Researcher: An arginine near the end of a helix stands out at this site, beside a run of hydrophobic residues. The target is a Micrococcaceae DNA primase/nucleoside triphosphatase C-terminal domain-containing protein, possibly just one domain of it, and the binder is a nanobody.

Target: MTMSDYSRFISDCIAADAGEDHGLTDDELYGVYISWCALRRQIPEPCKAFWAAMAKLGFDERRRINRRYVRPGLRMTGPAAVDYILASRASLA

Starting binder: QVQLQESGGGLVQAGGSLRLSCAASGRTSSLYAMGWFRQAPGKEREFVATVLWSDGSTVYADFVKGRFTLSRDNAKNMVYLQMNSLKPEDTAVYYCGAVLLDEYGPLSVDNAYWGQGTQVTVSS

Folding the sequences together gives this model.
Amino acid sequence: MTMSDYSRFISDCIAADAGEDHGLTDDELYGVYISWCALRRQIPEPCKAFWAAMAKLGFDERRRINRRYVRPGLRMTGPAAVDYILASRASLA
Amino acid sequence: QVQLQESGGGLVQAGGSLRLSCAASGRTSSLYAMGWFRQAPGKEREFVATVLWSDGSTVYADFVKGRFTLSRDNAKNMVYLQMNSLKPEDTAVYYCGAVLLDEYGPLSVDNAYWGQGTQVTVSS
């Protein structure tokens, strides 16, 4: 997977939150990436490679917000986020 | 809270067609997305198609592209899955899913809802 593929993931699935009231945990961000790959029938990269790519794209900051460590100013959006959310709910049922 | 009711499932011969419907009721003003997943016996639930409520954009799983069409009726809070050229491997329980988004919160698993499912059986 190339850096332009990771940039496409960000463009498809991640939006800026201007207020920085929210952020995404590691599990949420990687989970949406897994769903994005699944929708495209791609095998996801291992988490180490994924996090290296996120750092190169400028998403390596973590901040404590509301007692959680998150990558600040991000929210999930789009069809892969919907898939991630629905799949996570189904496994809890 | 939202409740989802699927309909339109049944038995059909290979090559045939079915149209599934899903009606949402309750807090439908907060709908963000609706869609279809399916689960065959012994398999995990898998994505079929979703539509974003704001602009109507749709995404399809590759295995159903070209055969299935997702549409919506905003006034009735309904989505429809038109399934054509059905194959025996399409046999599954089809579940309607919905994601709600309050104007003040992020998307989360707490905003996800599922219907009871409708059986689709495709005979050879």

Modeller: That is target R89, on the helix carrying V82, I85 and L86. Numbering runs sequentially along each chain, not by an antibody scheme. Every structure and outcome here is computed, not measured in a lab.

Researcher: What's the verdict on the first step, binder mutations V59F+Y104D?

Modeller: Favorable: stronger predicted binding. In CDR2, F59 lies against target P79 as the valine did, and binder T50 now joins it. In CDR3, D104 grazes target E20 as well as H22. An aromatic ring is a plausible partner for proline, but neither mutation can be credited alone. Both carry forward.

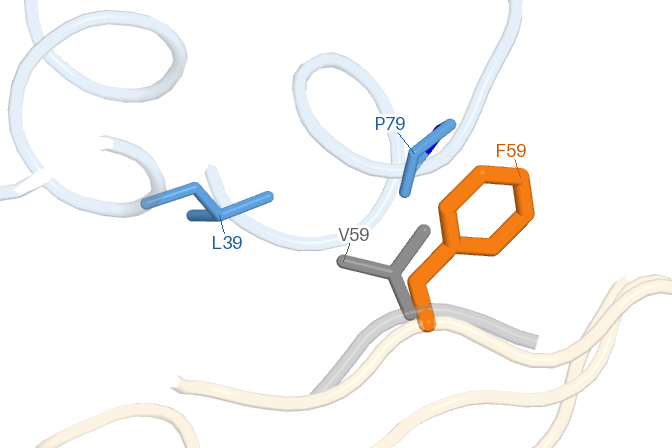
V59F near target L39 and P79, with the old side chain gray, the new one orange and target residues blue. The close-ups each come from a single predicted structure, whose polar contacts are dashed; the text goes by what most predictions agree on, which may be fewer bonds.

Researcher: Could S108Q+A112G, in CDR3, cost the binder some grip?

Modeller: No, the predicted grip tightens. Position 108 still only brushes target I85. G112 gives up alanine's packing against R89 but keeps the backbone hydrogen bond. Binder V99, P106 and V109 gain contact with target V82, H22 and Y84 respectively, so the loop may settle more closely. Both mutations stay.

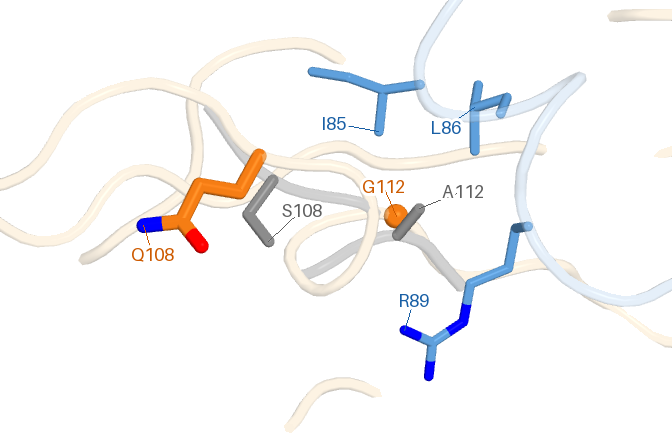
A112G and S108Q near target I85, L86 and R89.

Researcher: What is the expected effect of Y32H, in CDR1?

Modeller: It is expected to diminish binding sharply. Y32 hydrogen-bonds to target T77 and the G78 backbone while resting on V82. The variant has no reliable pose, but I infer that the shorter, more polar histidine cannot do both jobs. Y32 stays.

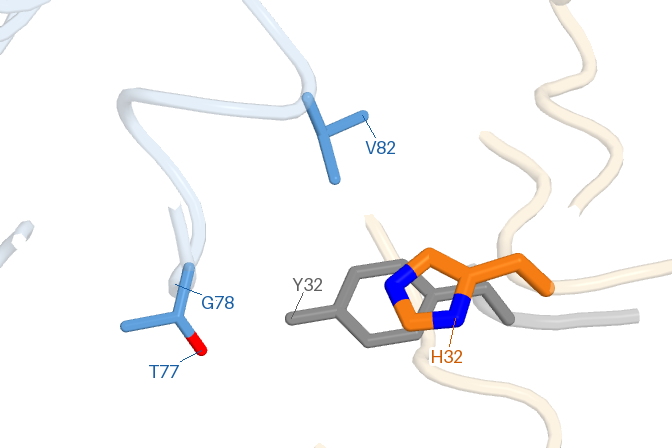
Y32H near target T77, G78 and V82.

Researcher: Assess whether F59I+L107Y damages binding.

Modeller: It does; predicted binding suffers badly. In the running best, F59 covers target P79, and CDR3's L107 nestles against target M76 and I85. The variant cannot be placed with confidence, and this step cannot divide the blame. The pair is dropped.

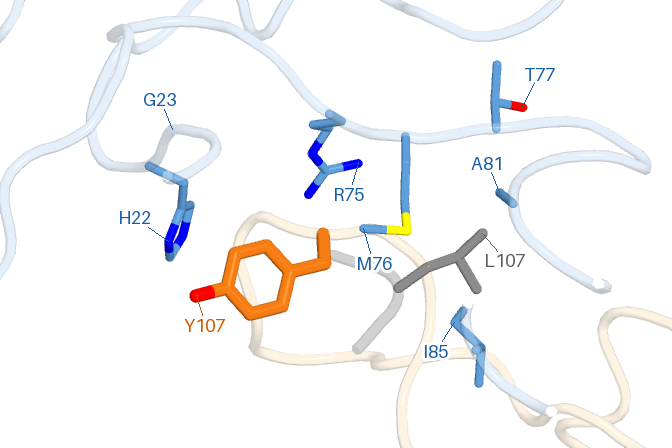
L107Y laid onto the earlier design's pose, near target residues including M76, A81 and I85.

Researcher: And the verdict on L107Y alone?

Modeller: Unfavorable: much weaker predicted binding. Tyrosine keeps target M76 but loses I85, and neighboring binder P106 comes off target H22. This hydrophobic spot seems to fit leucine's shape better than a long, polar-tipped ring. The mutation could explain the previous loss by itself, so L107 stays.

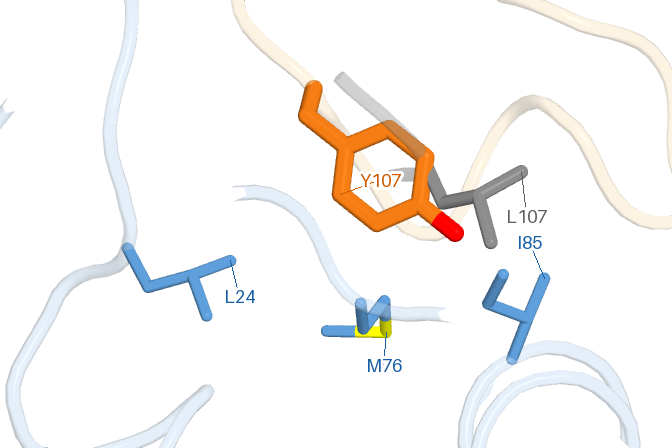
L107Y near target L24, M76 and I85, with the old binder laid onto the new pose.

Researcher: Could P106L+D110W, in CDR3, loosen the grip?

Modeller: No, the modelled grip tightens. L106 keeps target H22 and reaches R75, and binder D104 also settles against H22. W110 barely meets R89, surrendering aspartate's salt bridge and backbone hydrogen bond, while binder V109 leaves target S88. Leucine's longer reach may outweigh those losses. This becomes the running best.

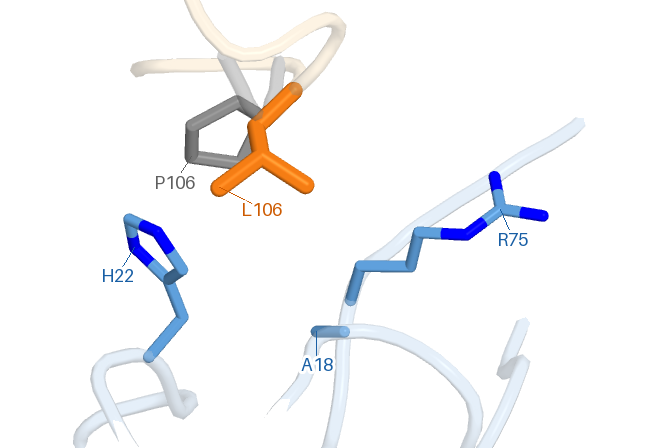
P106L near target A18, H22 and R75.

Researcher: What should I expect from L52D, in CDR2?

Modeller: It is expected to enhance binding. L52 only skims target V82, and D52 makes no lasting contact. Elsewhere, binder F47 gains target D83, F59 gains L39, and W110 forms a backbone hydrogen bond to R89, while binder A33 and T50 lose V82 and P79. The benefit looks indirect, and the contacts don't reveal its cause. D52 is kept.

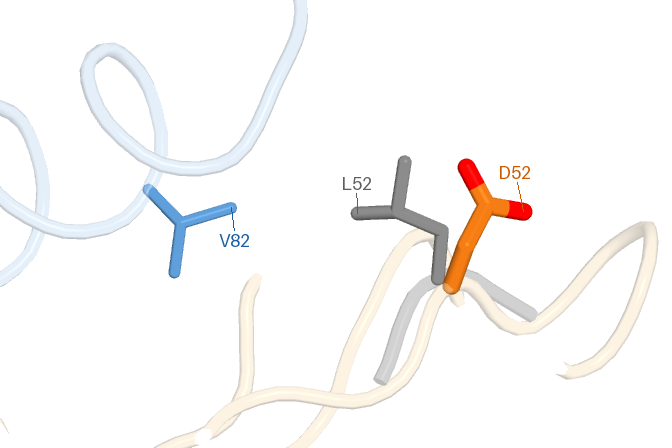
L52D near target V82.

Researcher: Assess whether N111R+G112F, in CDR3, harms binding.

Modeller: It does; predicted binding falls steeply, with no trustworthy pose. N111 hardly touches target I85, whereas G112's backbone hydrogen-bonds to R89. A ring could crowd that close approach, and an added arginine could repel R89. Neither is kept.

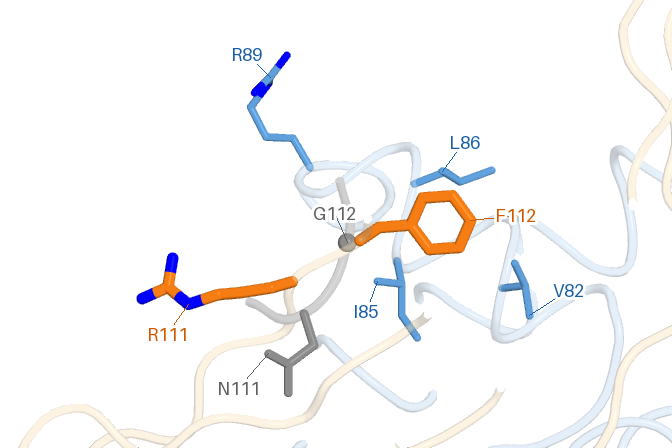
G112F and N111R near target V82, I85, L86 and R89.

Researcher: What's the verdict on Y32I+T50G?

Modeller: Unfavorable: far weaker predicted binding. I32 loses tyrosine's hold on target G78 and V82, and G50 loses CDR2's light touch on P79 and V82. The binder shifts, taking L106 off target H22 and R75. New contacts, including binder L4 on target A93, apparently don't compensate. The running best stands.

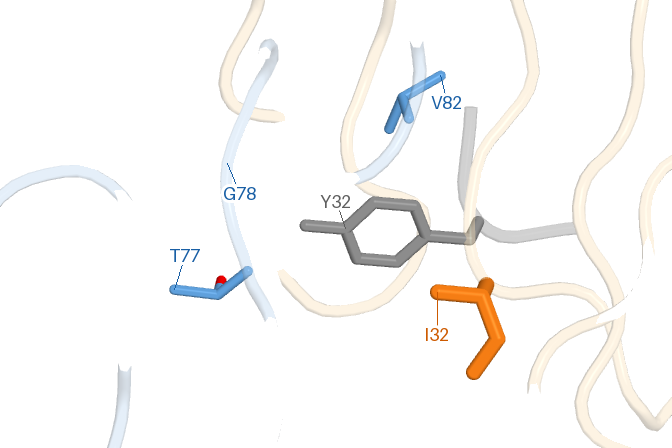
Y32I near target T77, G78 and V82.

Researcher: Could L106T+L107M cost some grip?

Modeller: Yes, the predicted grip loosens as the pose moves. T106 trades target H22 and R75 for D21 and a hydrogen bond to N66. M107 leaves M76 and I85 for N66 and R68, and binder W110 takes its old place. The leucines seem to keep the loop in register, and both remain.

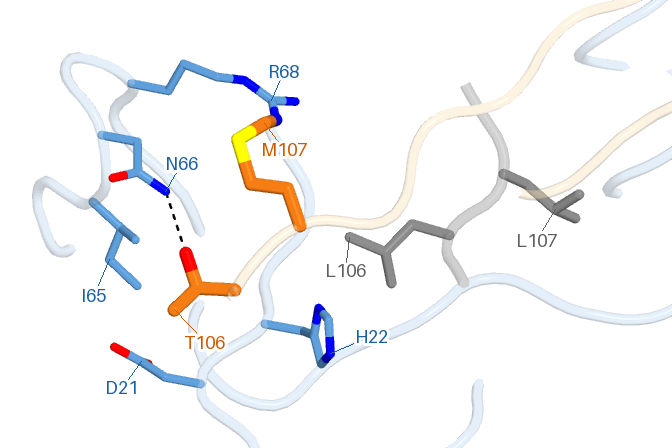
L106T and L107M near target D21, H22, N66 and R68, with the old binder laid onto the new pose.

Researcher: What is the expected effect of Y32F+F59L?

Modeller: It is expected to diminish binding. F32 still meets target V82 but, lacking the hydroxyl, loses the hydrogen bond to G78. L59 keeps P79 but not L39. Binder F37 and F47 leave target D83, although binder D62 gains a salt bridge to R41. Either mutation could be responsible, and both are discarded.

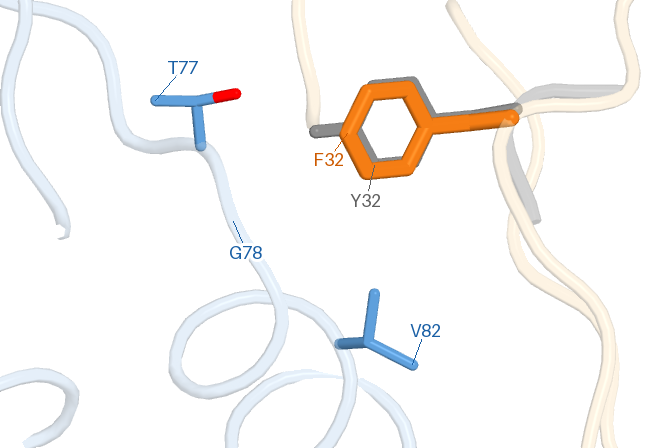
Y32F near target T77, G78 and V82.

Researcher: Assess whether Y32D+L106H damages binding.

Modeller: It does; modelled binding suffers severely. D32 holds neither target G78 nor V82. H106 hydrogen-bonds to target D21 and, through backbone, to H22, but loses R75. The pose shifts and binder L107 leaves M76. The new polar bonds seem a poor exchange for the lost packing, so the running best stays.

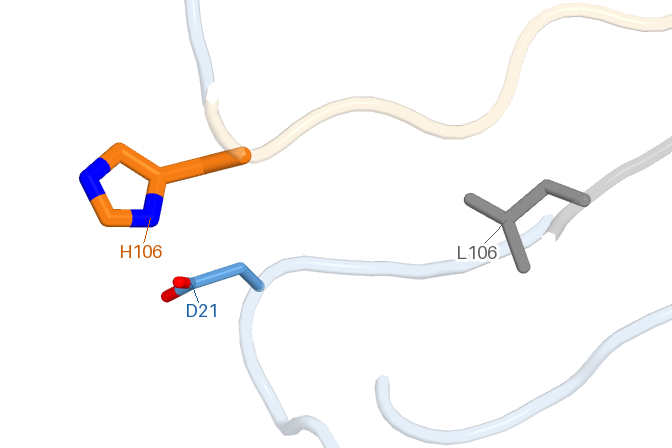
L106H near target D21, with the old binder laid onto the new pose.

Researcher: What's the verdict on A98D+L107V, in CDR3?

Modeller: Unfavorable: much weaker predicted binding, and no dependable pose. A98 sits at the edge of target L86, where a charge may be hard to accommodate. Valine may also be too short to bridge M76 and I85 as leucine does. Neither carries forward.

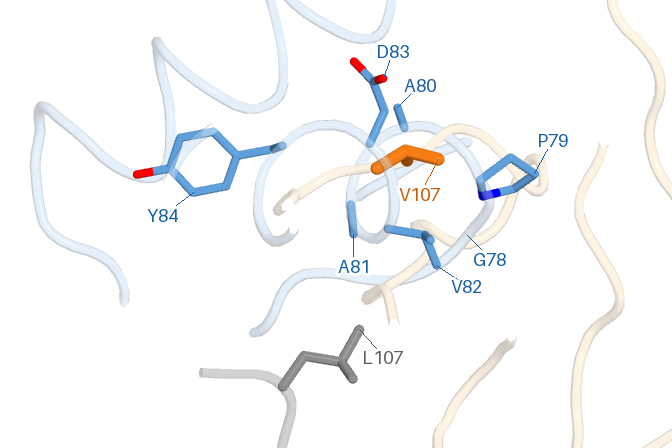
L107V laid onto the earlier design's pose, near target G78 through Y84.

Researcher: Could Q108S+W110D cost some grip?

Modeller: No, the predicted grip stays about the same. Both restore starting residues. S108 still brushes target I85, and D110 keeps the backbone hydrogen bond to R89. Binder Y95 and W114 gain target L92, while F37 loses D83. These side chains appear to matter little, which hints that A112G and P106L drove their steps' gains. The running best is unchanged.

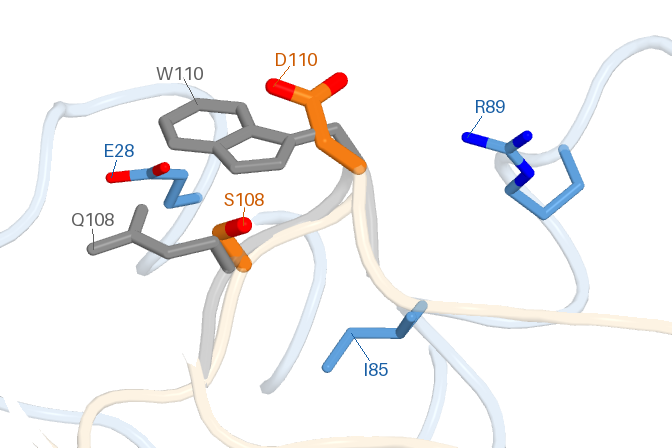
W110D and Q108S near target E28, I85 and R89.

Researcher: What should I expect from G97V+G112L, in CDR3?

Modeller: A large drop in predicted binding, with no convincing pose. G97 lies just beside target L86, and G112 hydrogen-bonds to R89. Added bulk at either glycine could push the binder off the helix or strain its loop. Both glycines remain.

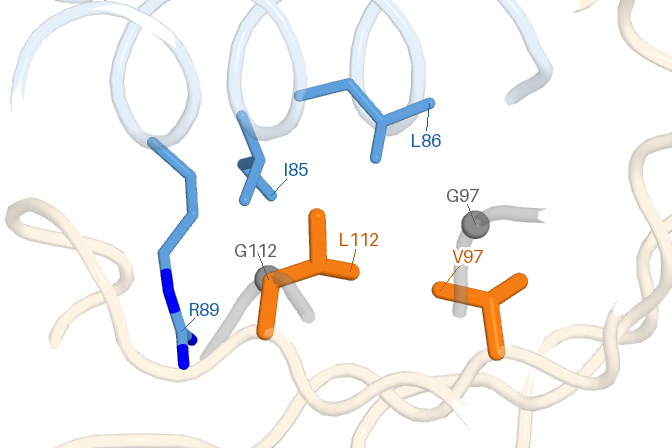
G112L and G97V near target I85, L86 and R89.

Researcher: Assess whether L107V+Y113N damages binding.

Modeller: It does; predicted binding suffers heavily, and the pose is again unresolved. In the running best, L107 spans target M76 and I85, while Y113, at the end of CDR3, only grazes L86. Valine's short reach is a plausible cause, though it never appears alone. The pair is dropped.

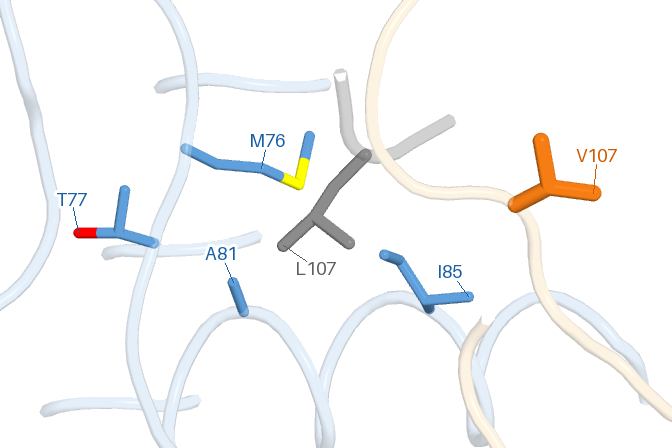
L107V laid onto the earlier design's pose, near target M76, T77, A81 and I85.

Researcher: Which design is best overall?

Modeller: The one reached with L52D, carrying L52D+V59F+Y104D+P106L+S108Q+D110W+A112G. It is predicted to bind far better than the start, with a confidently modelled interface.

Final binder: QVQLQESGGGLVQAGGSLRLSCAASGRTSSLYAMGWFRQAPGKEREFVATVDWSDGSTFYADFVKGRFTLSRDNAKNMVYLQMNSLKPEDTAVYYCGAVLLDEDGLLQVWNGYWGQGTQVTVSS

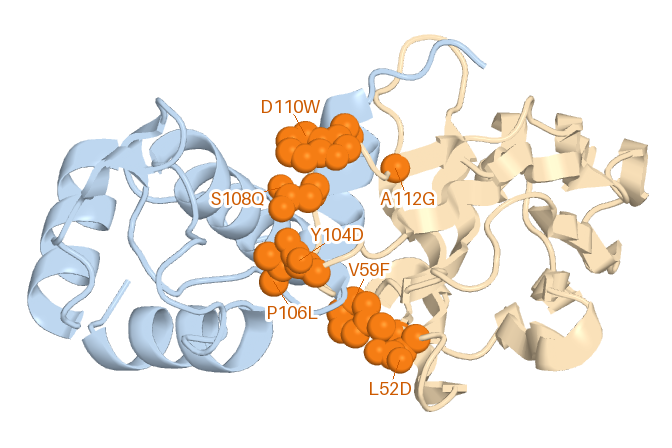
The whole final complex, with the target pale blue, the binder pale orange and side chains that differ from the start as orange spheres.

Researcher: So what does this target want from a binder?

Modeller: The predictions favor hydrophobic coverage of its helix, secured by hydrogen bonds involving backbone. Binder V99 lies across target V82, I85 and L86, with framework F37, F47 and W114 alongside. They favor tyrosine at 32, its ring on target V82 and its hydroxyl toward G78, and leucine at 107 for target M76 and I85. The best design also has leucine at 106 for target H22 and R75, and phenylalanine at 59 for L39 and P79.

Target R89 is held by the binder's backbone at 110 and 112, with no apparent need for a salt bridge. Positions 108 and 110 look tolerant, and aspartate is favored over leucine at 52. The predictions argue against replacing Y32 or L107 and, less surely because those mutations come in pairs, against polar residues at 106, bulk at 97 or 112, and charge at 98.